A nanobody against an Enterobacter fimbrial protein, one change at a time

The target is a fimbrial protein from the Enterobacter cloacae complex, a group of bacteria. Fimbriae are the hairlike fibers that many bacteria carry on their surface and often use to attach. The chain used here may be a single domain of the full protein.

Target sequence: MFSRILALQLLILPHALLAQDVQLNFTSSVFFLNCEINTTSQYQIINLGDWKKESFTTVGSRSPAVPFNISLRCPGNSRLQVYFAGQADPNNGQLLALDDINDKDRGIGVRLMNASGNAYNINDYTPFRSVTSSSDTLSFQASYESTRPMNEIQPGPAVATMMFTMNYE

The binder is a nanobody, a single antibody domain that usually meets its target through three loops, CDR1, CDR2 and CDR3, sometimes helped by the framework between them.

Starting binder sequence: EVQLVESGGGVVQPGGSLRLSCAASGSTFGSYRMAWYRQAPGKQRELVALITSGGQTWSADSVKGRFTISRVNAKDTVYLQMNSLRPEDTALYYCYMKQYLGGVFTSYWGQGTLVTVSS

Folding the sequences together gives this model.
Amino acid sequence: MFSRILALQLLILPHALLAQDVQLNFTSSVFFLNCEINTTSQYQIINLGDWKKESFTTVGSRSPAVPFNISLRCPGNSRLQVYFAGQADPNNGQLLALDDINDKDRGIGVRLMNASGNAYNINDYTPFRSVTSSSDTLSFQASYESTRPMNEIQPGPAVATMMFTMNYE
Amino acid sequence: EVQLVESGGGVVQPGGSLRLSCAASGSTFGSYRMAWYRQAPGKQRELVALITSGGQTWSADSVKGRFTISRVNAKDTVYLQMNSLRPEDTALYYCYMKQYLGGVFTSYWGQGTLVTVSS
């Protein structure tokens, strides 16, 4: 099975006390009947917005989800799944951890979701989906998600980095 | 092992310009996200500007329009062009690289270069 790795870096921008952008990095070698990833999708900066810690009222509270897409050009019909690779959050292994800037648990991680809002886990595969021999688009969402109570969330810039791999059937 | 070395810091008057450089050694540079962070006395280290391996850039609102990040992969170097400098830009500026290699993310920091903006 040949896999194509797509990097998407998550950049988190500060606002008030929490301002985040999430960015994924991609590296891949592709030698088989695989989709070409549009260059604008290979390296993306996804701005998750600026949110105060008061927006995260309970553990598991999420910022509004921000969509992001991966545009493909496929040589033929196939089925693929995506593997999101990243550092797991120390408090919730389903979430992408923020980059370790000050060796600090910030109480915030990044949740990945499908276009309908159903969660994906970091370091796991999405379900297989069909893609066609024409242009196609994989649609996802990302949000911040709290892992600690509001009073334990640490303010400041929050950046996360994620890679993904496409795996073909 | 990757080593990041910053240069170009110094003392400058308000309204002046400086260009910071960060040279990487010990690794292939072009596959990695690069960033500039700064830390003013008594403050947390903050992200200033970011550039992806594909050349997309971002800058913090506090420096937007004044600072520009760029990279020259053939030289394994990232730059921060700082224009219209203000006293609040005084800080130790750090180069940062996030490497993804063999399925593992690794973070590298430079030692920092001091920028002082004073009249």

Residues are numbered sequentially along each chain as shown. The starting loops offer plenty of aromatic and charged side chains: Arg33 in CDR1, Trp58 in CDR2, and Tyr96, Lys98, Tyr100 and Phe105 in CDR3. How they sit on the target is unclear, because the model of this complex does not settle on a placement that can be trusted. No contact can be assigned to any of them at the outset.

Every structure here is modelled, and every effect on binding comes from a computed interface score, not from an experiment. Each step changes one or two binder residues in the running best, which is replaced only when the variant is predicted to be better.

Step 1 combines W58F in CDR2 with F105D in CDR3. The pair is predicted to be unfavorable for binding, so the starting design remains the running best. W58F keeps an aromatic ring but makes it smaller, while F105D replaces a ring with a short, negatively charged side chain. The second is the harsher swap on paper, yet neither the old nor the new placement is reliable, so the contacts cannot say which change matters.

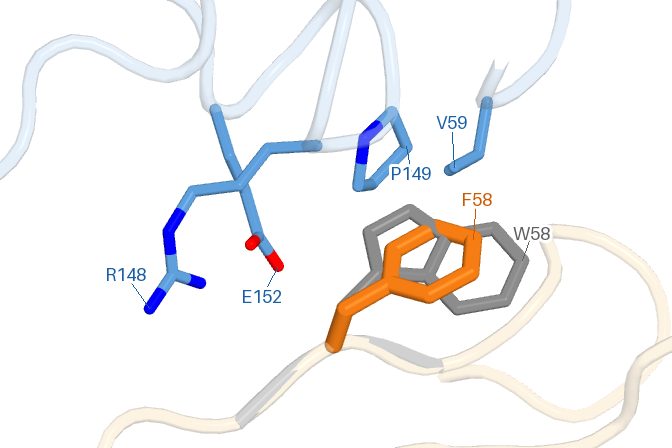
W58F on the binder, old side chain gray and new one orange, with the target's Val59, Arg148, Pro149 and Glu152 in blue. These views use one predicted model apiece and draw its polar contacts as dashes; the description keeps to bonds found in a majority of the models.

Step 2 combines S53L in CDR2 with Y100L in CDR3. If both are made, the binder is expected to bind the target worse, and neither is kept. Position 53 goes from small and polar to larger and greasy, and position 100 loses its aromatic ring and hydroxyl. Losing the ring may be part of the cost, but without a dependable placement on either side that is only a guess.

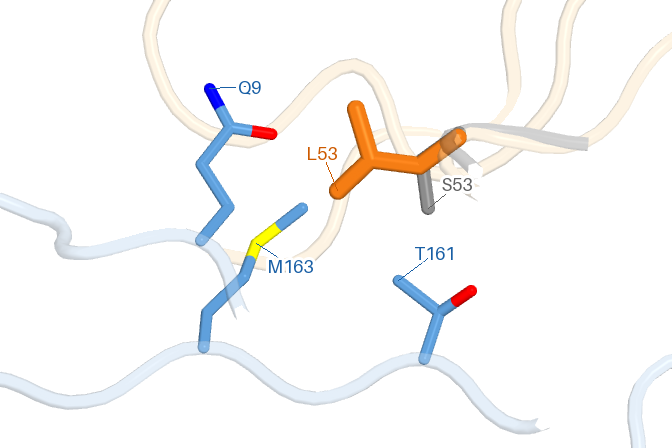
S53L on the binder, with the target's Gln9, Thr161 and Met163.

Step 3 is a single change in CDR3, K98R. Once it is made, the modelled interaction with the target is undermined, and Lys98 stays. This is a conservative swap on paper, since both side chains are long and positively charged. Arginine has a broader, flatter head group, but no trusted contact shows whether that is the problem.

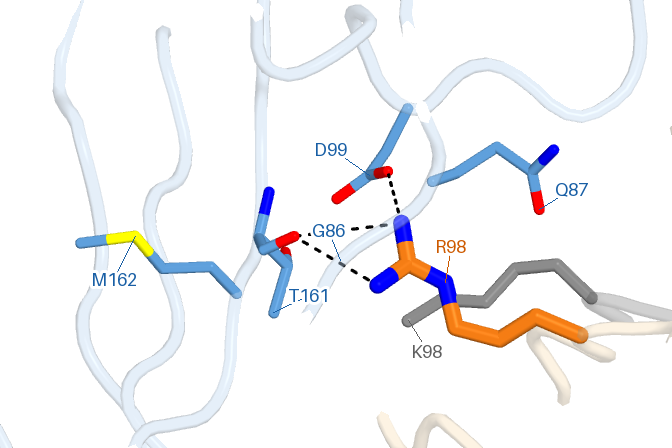
K98R on the binder, with the target's Gly86, Gln87, Asp99, Thr161 and Met162.

Step 4 changes CDR3 twice, with Y96T and Y100K. Together they may render the binder less potent than the running best at binding the target, by prediction, and both tyrosines are kept. Two aromatic rings disappear, one for a small polar side chain and one for a long charged one. That loss of aromatic surface is a plausible reason, though the models give no contacts to confirm it or to divide the blame.

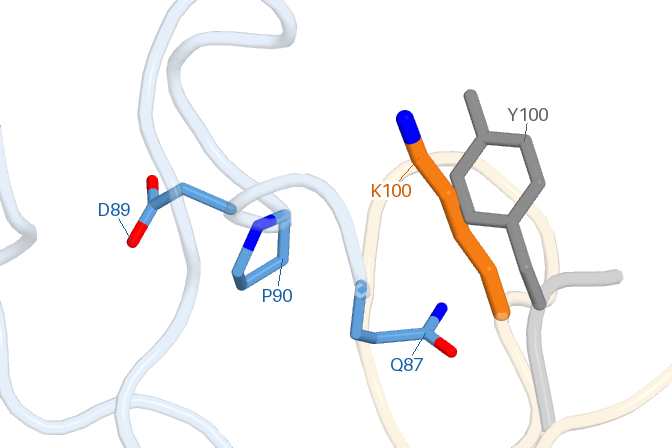
Y100K on the binder, with the target's Gln87, Asp89 and Pro90.

Step 5 returns to position 98 with K98S. Predicted affinity for this variant goes down, and lysine stays again. Serine is short and uncharged, so it gives up both the reach and the positive charge of lysine. Charge alone cannot be the full story, because K98R kept it and was also predicted to be worse. Once more, no reliable contact is available to settle the matter.

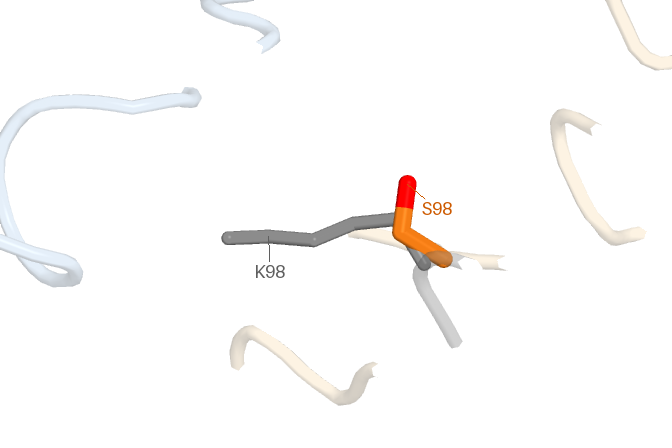
K98S on the binder, with no target residue close enough to be drawn.

Step 6 places two greasy side chains next to each other in CDR2, S53V and G54L. The pair is predicted to be unfavorable for binding and is dropped. Glycine has no side chain and lets the backbone bend freely, so G54L may cost the loop some of that freedom. The placement is uncertain before and after, and the two effects cannot be separated.

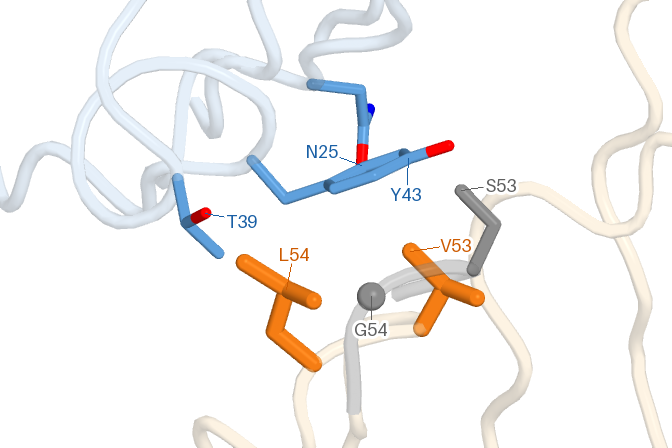
S53V and G54L on the binder, with the target's Asn25, Thr39 and Tyr43.

Step 7 is a single change in CDR1, R33V. If it is made, the binder is predicted to bind the target better, and R33V is carried forward into a new running best. Arg33 had no contact that could be trusted. In the new model, Val33 rests against the target's Gln9, and a placement can now be read with some confidence. A compact, uncharged side chain may simply be easier to accommodate here than a long, charged one.

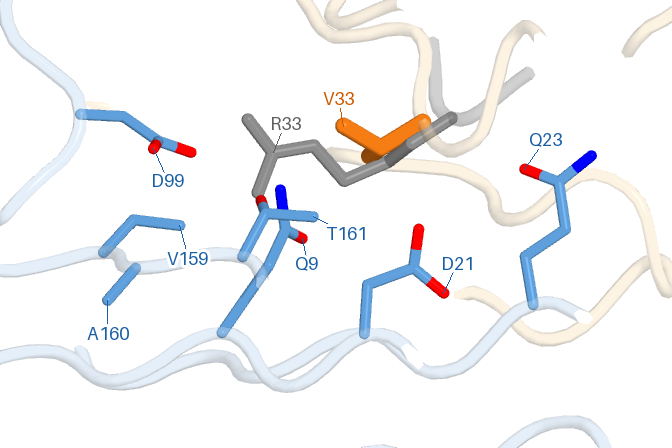
R33V on the binder, with the target's Gln9, Asp21, Gln23, Asp99, Val159, Ala160 and Thr161.

Step 8 changes the two CDR3 tyrosines again, now with Y96Q and Y100R. Once both are made, the modelled interaction is badly undermined, and the running best stands. There, Tyr96 hydrogen-bonds to the target's Asp99, and Tyr100 lies against Ile5 and Met163. The variant has no dependable placement, so neither contact can be traced in it. A charged arginine is probably a poor replacement for an aromatic ring beside two greasy residues, but Y96Q may share the blame.

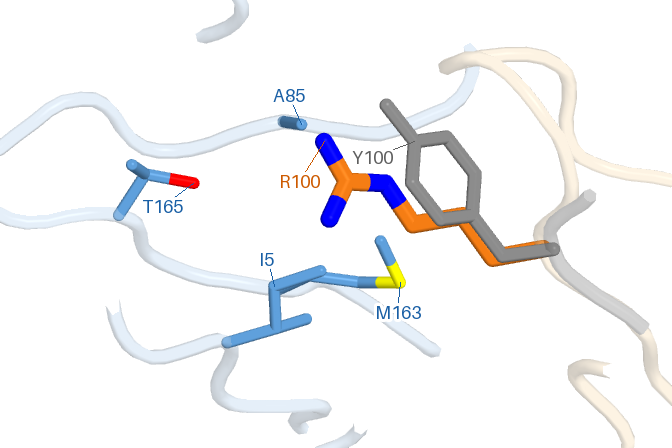
Y100R on the binder, laid onto the earlier design's pose, with the target's Ile5, Ala85, Met163 and Thr165.

Step 9 is G54P alone, in CDR2. It may render the binder far less potent than the running best at binding the target, according to the prediction, so Gly54 is retained. This glycine only grazes the target's Tyr43, so lost contact is not much of an explanation. Proline stiffens the backbone where glycine leaves it flexible, and the loop may need that flexibility. The variant's own placement is not reliable enough to show what the loop does instead.

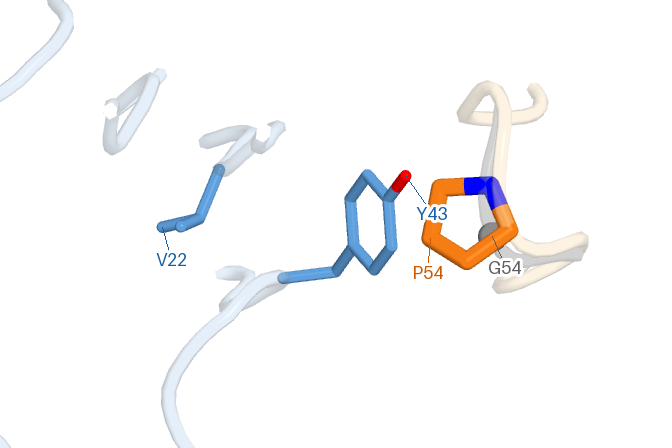
G54P on the binder, laid onto the earlier design's pose, with the target's Val22 and Tyr43.

Step 10 changes two more CDR2 residues, Q56W and W58L. Predicted affinity for the double variant falls sharply, and both changes are discarded. In the running best, the side chain of Gln56 hydrogen-bonds to the backbone of the target's Tyr43 and also lies against Tyr43 and Ile45, while Trp58 sits on Leu11. No trustworthy contacts remain in the variant. Tryptophan is much bulkier than glutamine and may not fit the same space, though W58L could contribute as well.

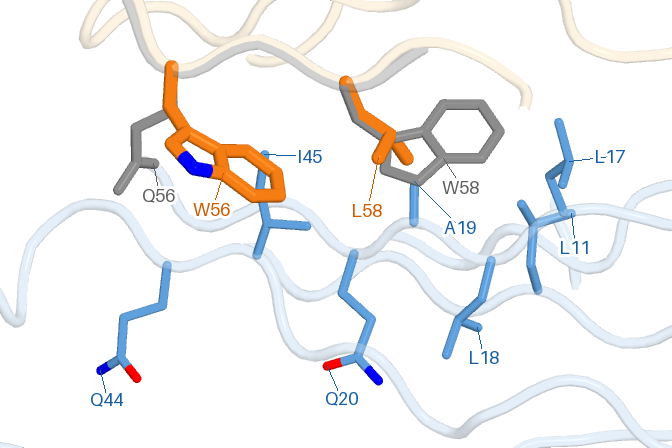
Q56W and W58L on the binder, laid onto the earlier design's pose, with the target's Leu11, Leu17, Leu18, Ala19, Gln20, Gln44 and Ile45.

Step 11 joins F29S in CDR1 to W58A in CDR2. The pair is predicted to be highly favorable for binding, and both changes are carried forward. Position 29 has no steady contact with the target before or after. At position 58, the tryptophan had rested on Leu11, whereas the alanine rests on Ile45. The whole binder shifts its pose, and Ser53 trades a hydrogen bond with Tyr43 for packing against it. Removing the bulk of tryptophan may let the binder settle differently, but F29S was made at the same time and could have helped.

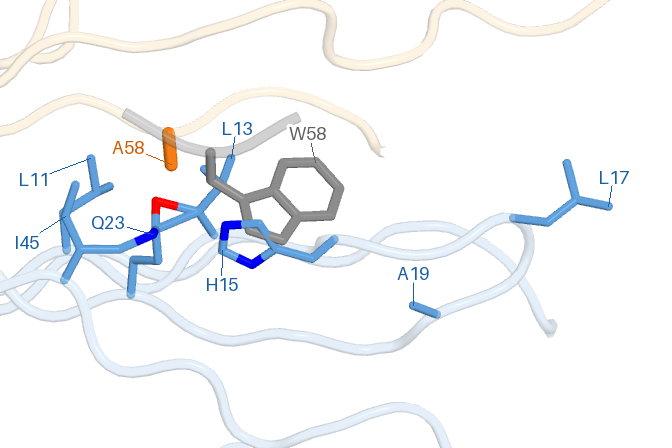
W58A on the binder, with the target's Leu11, Leu13, His15, Leu17, Ala19, Gln23 and Ile45.

Step 12 combines S53D in CDR2 with Y100V in CDR3. If both are made, the binder is predicted to bind the target far worse, and the running best is unchanged. Ser53 had been lying against the target's Tyr43, and Tyr100 against Ala85 and Met163. In the variant neither contact can be placed with confidence. Valine is greasy enough for that second spot, but it is much smaller than tyrosine and has no ring, so it may cover too little surface. The contribution of S53D remains open.

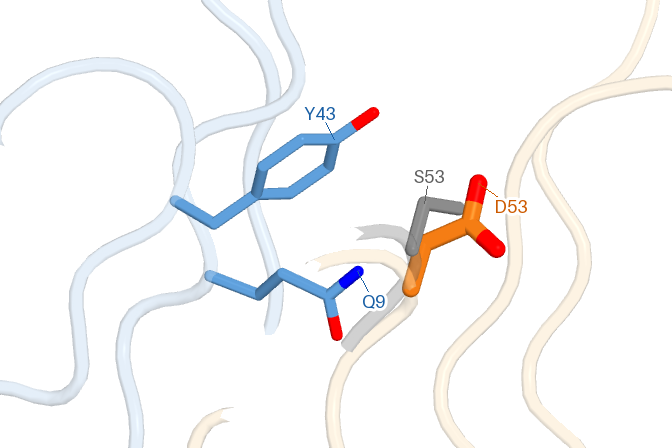
S53D on the binder, with the target's Gln9 and Tyr43.

Step 13 makes two changes in CDR1, T28I and S31N. Once they are made, the predicted interaction with the target is strengthened, and both are carried forward. Residue 28 has no steady contact either way. Ser31 had only brushed Gln9, Thr27, Tyr43 and Met163, while Asn31 packs firmly against Met163, perhaps because it is larger. Nearby, the backbone of Gly30 gains a hydrogen bond to Tyr43. There are losses too: Ser53 no longer packs on Tyr43, nor Phe105 on Ala85. The pair was tested only together, so neither change earns the credit alone.

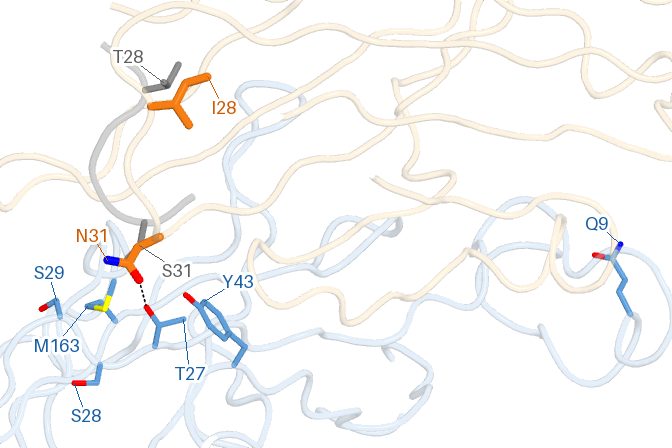
T28I and S31N on the binder, with the target's Gln9, Thr27, Ser28, Ser29, Tyr43 and Met163.

Step 14 makes two changes in CDR2, L50Q and S53K. They may render the binder less potent than the running best at binding the target, by prediction, and are not kept. Leu50 had packed against the target's Ile45 and Val159; Gln50 turns to Gln9 instead, packing on it and forming a hydrogen bond. Lys53 gains packing on Tyr43, where Ser53 barely reached. Elsewhere, Gly30 loses its backbone hydrogen bond to Tyr43, and Phe105 gives up Thr161 but regains Ala85. A polar side chain in place of leucine's greasy contact is a likely cost, though S53K may add to it.

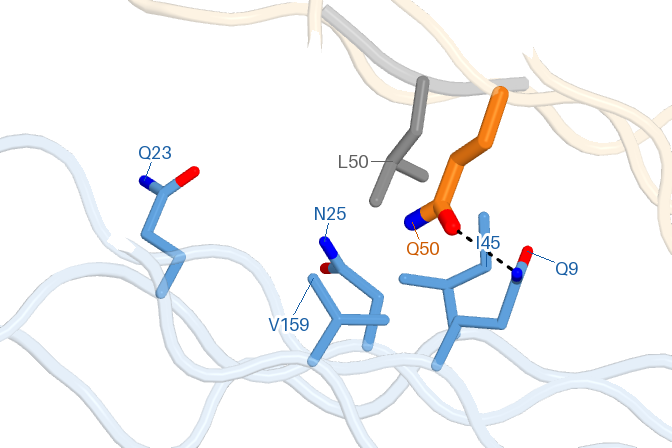
L50Q on the binder, with the target's Gln9, Gln23, Asn25, Ile45 and Val159.

Step 15 pairs G54H in CDR2 with Y96D in CDR3. Predicted affinity for this variant drops steeply, and neither change is adopted. Gly54 had little more than a glancing contact with the target's Tyr43, while Tyr96 packed on Ile101. The variant has no reliable placement. Aspartate is short and charged, so it is unlikely to replace a tyrosine ring against isoleucine, but G54H may matter too.

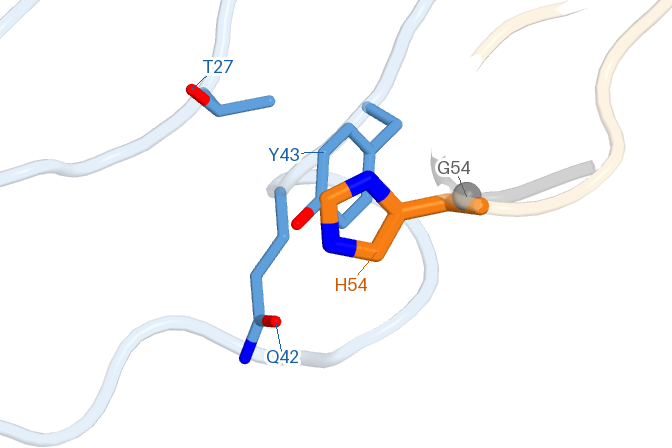
G54H on the binder, laid onto the earlier design's pose, with the target's Thr27, Gln42 and Tyr43.

The overall best is therefore the design from step 13, which carries T28I, F29S, S31N, R33V and W58A. It is predicted to bind far better than the starting design, and its modelled interface is moderately confident.

Final binder sequence: EVQLVESGGGVVQPGGSLRLSCAASGSISGNYVMAWYRQAPGKQRELVALITSGGQTASADSVKGRFTISRVNAKDTVYLQMNSLRPEDTALYYCYMKQYLGGVFTSYWGQGTLVTVSS

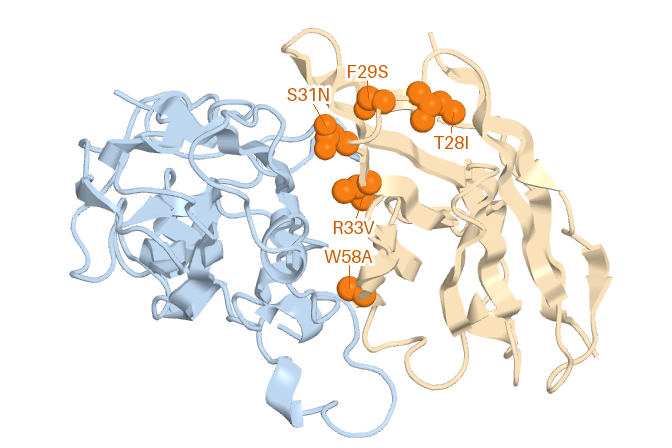
The whole final complex, target in pale blue and binder in pale orange, with the side chains that differ from the start shown as orange spheres.

What does this target want from a binder? In CDR3, the predictions favor aromatic rings. Tyr100 lies against Ala85 and Met163, Tyr96 against Ile101, and Phe105 against a patch from Gly86 and Gln87 to Thr161, Met162 and Met163. Every replacement tried at these positions was predicted to be worse, though always alongside another change. Lys98 is better supported, since both of its variants were single changes. It hydrogen-bonds to Gln87 and forms a salt bridge with Asp99, and neither arginine nor serine was an adequate substitute.

CDR2 favors a compact, mostly greasy surface over Ile45. Leu50 and Ala58 both pack there, and Gln56 adds a hydrogen bond to the backbone of Tyr43. At position 58, small looks better than bulky, with the caveat that each change there had a partner. Position 54 is best left as glycine: proline alone was predicted to be very harmful. Position 53 is best left as serine, as no replacement paired well.

In CDR1, an uncharged valine at 33 is predicted to beat arginine, and asparagine at 31 looks useful beside Met163, although T28I came with it. The framework helps too, with Tyr37, Arg45 and Trp109 around Ile101 and Gln44 on Asn102. One untested weak spot remains: the binder's Asp61 sits near the target's Asp50, and two negative charges that close are likely to repel.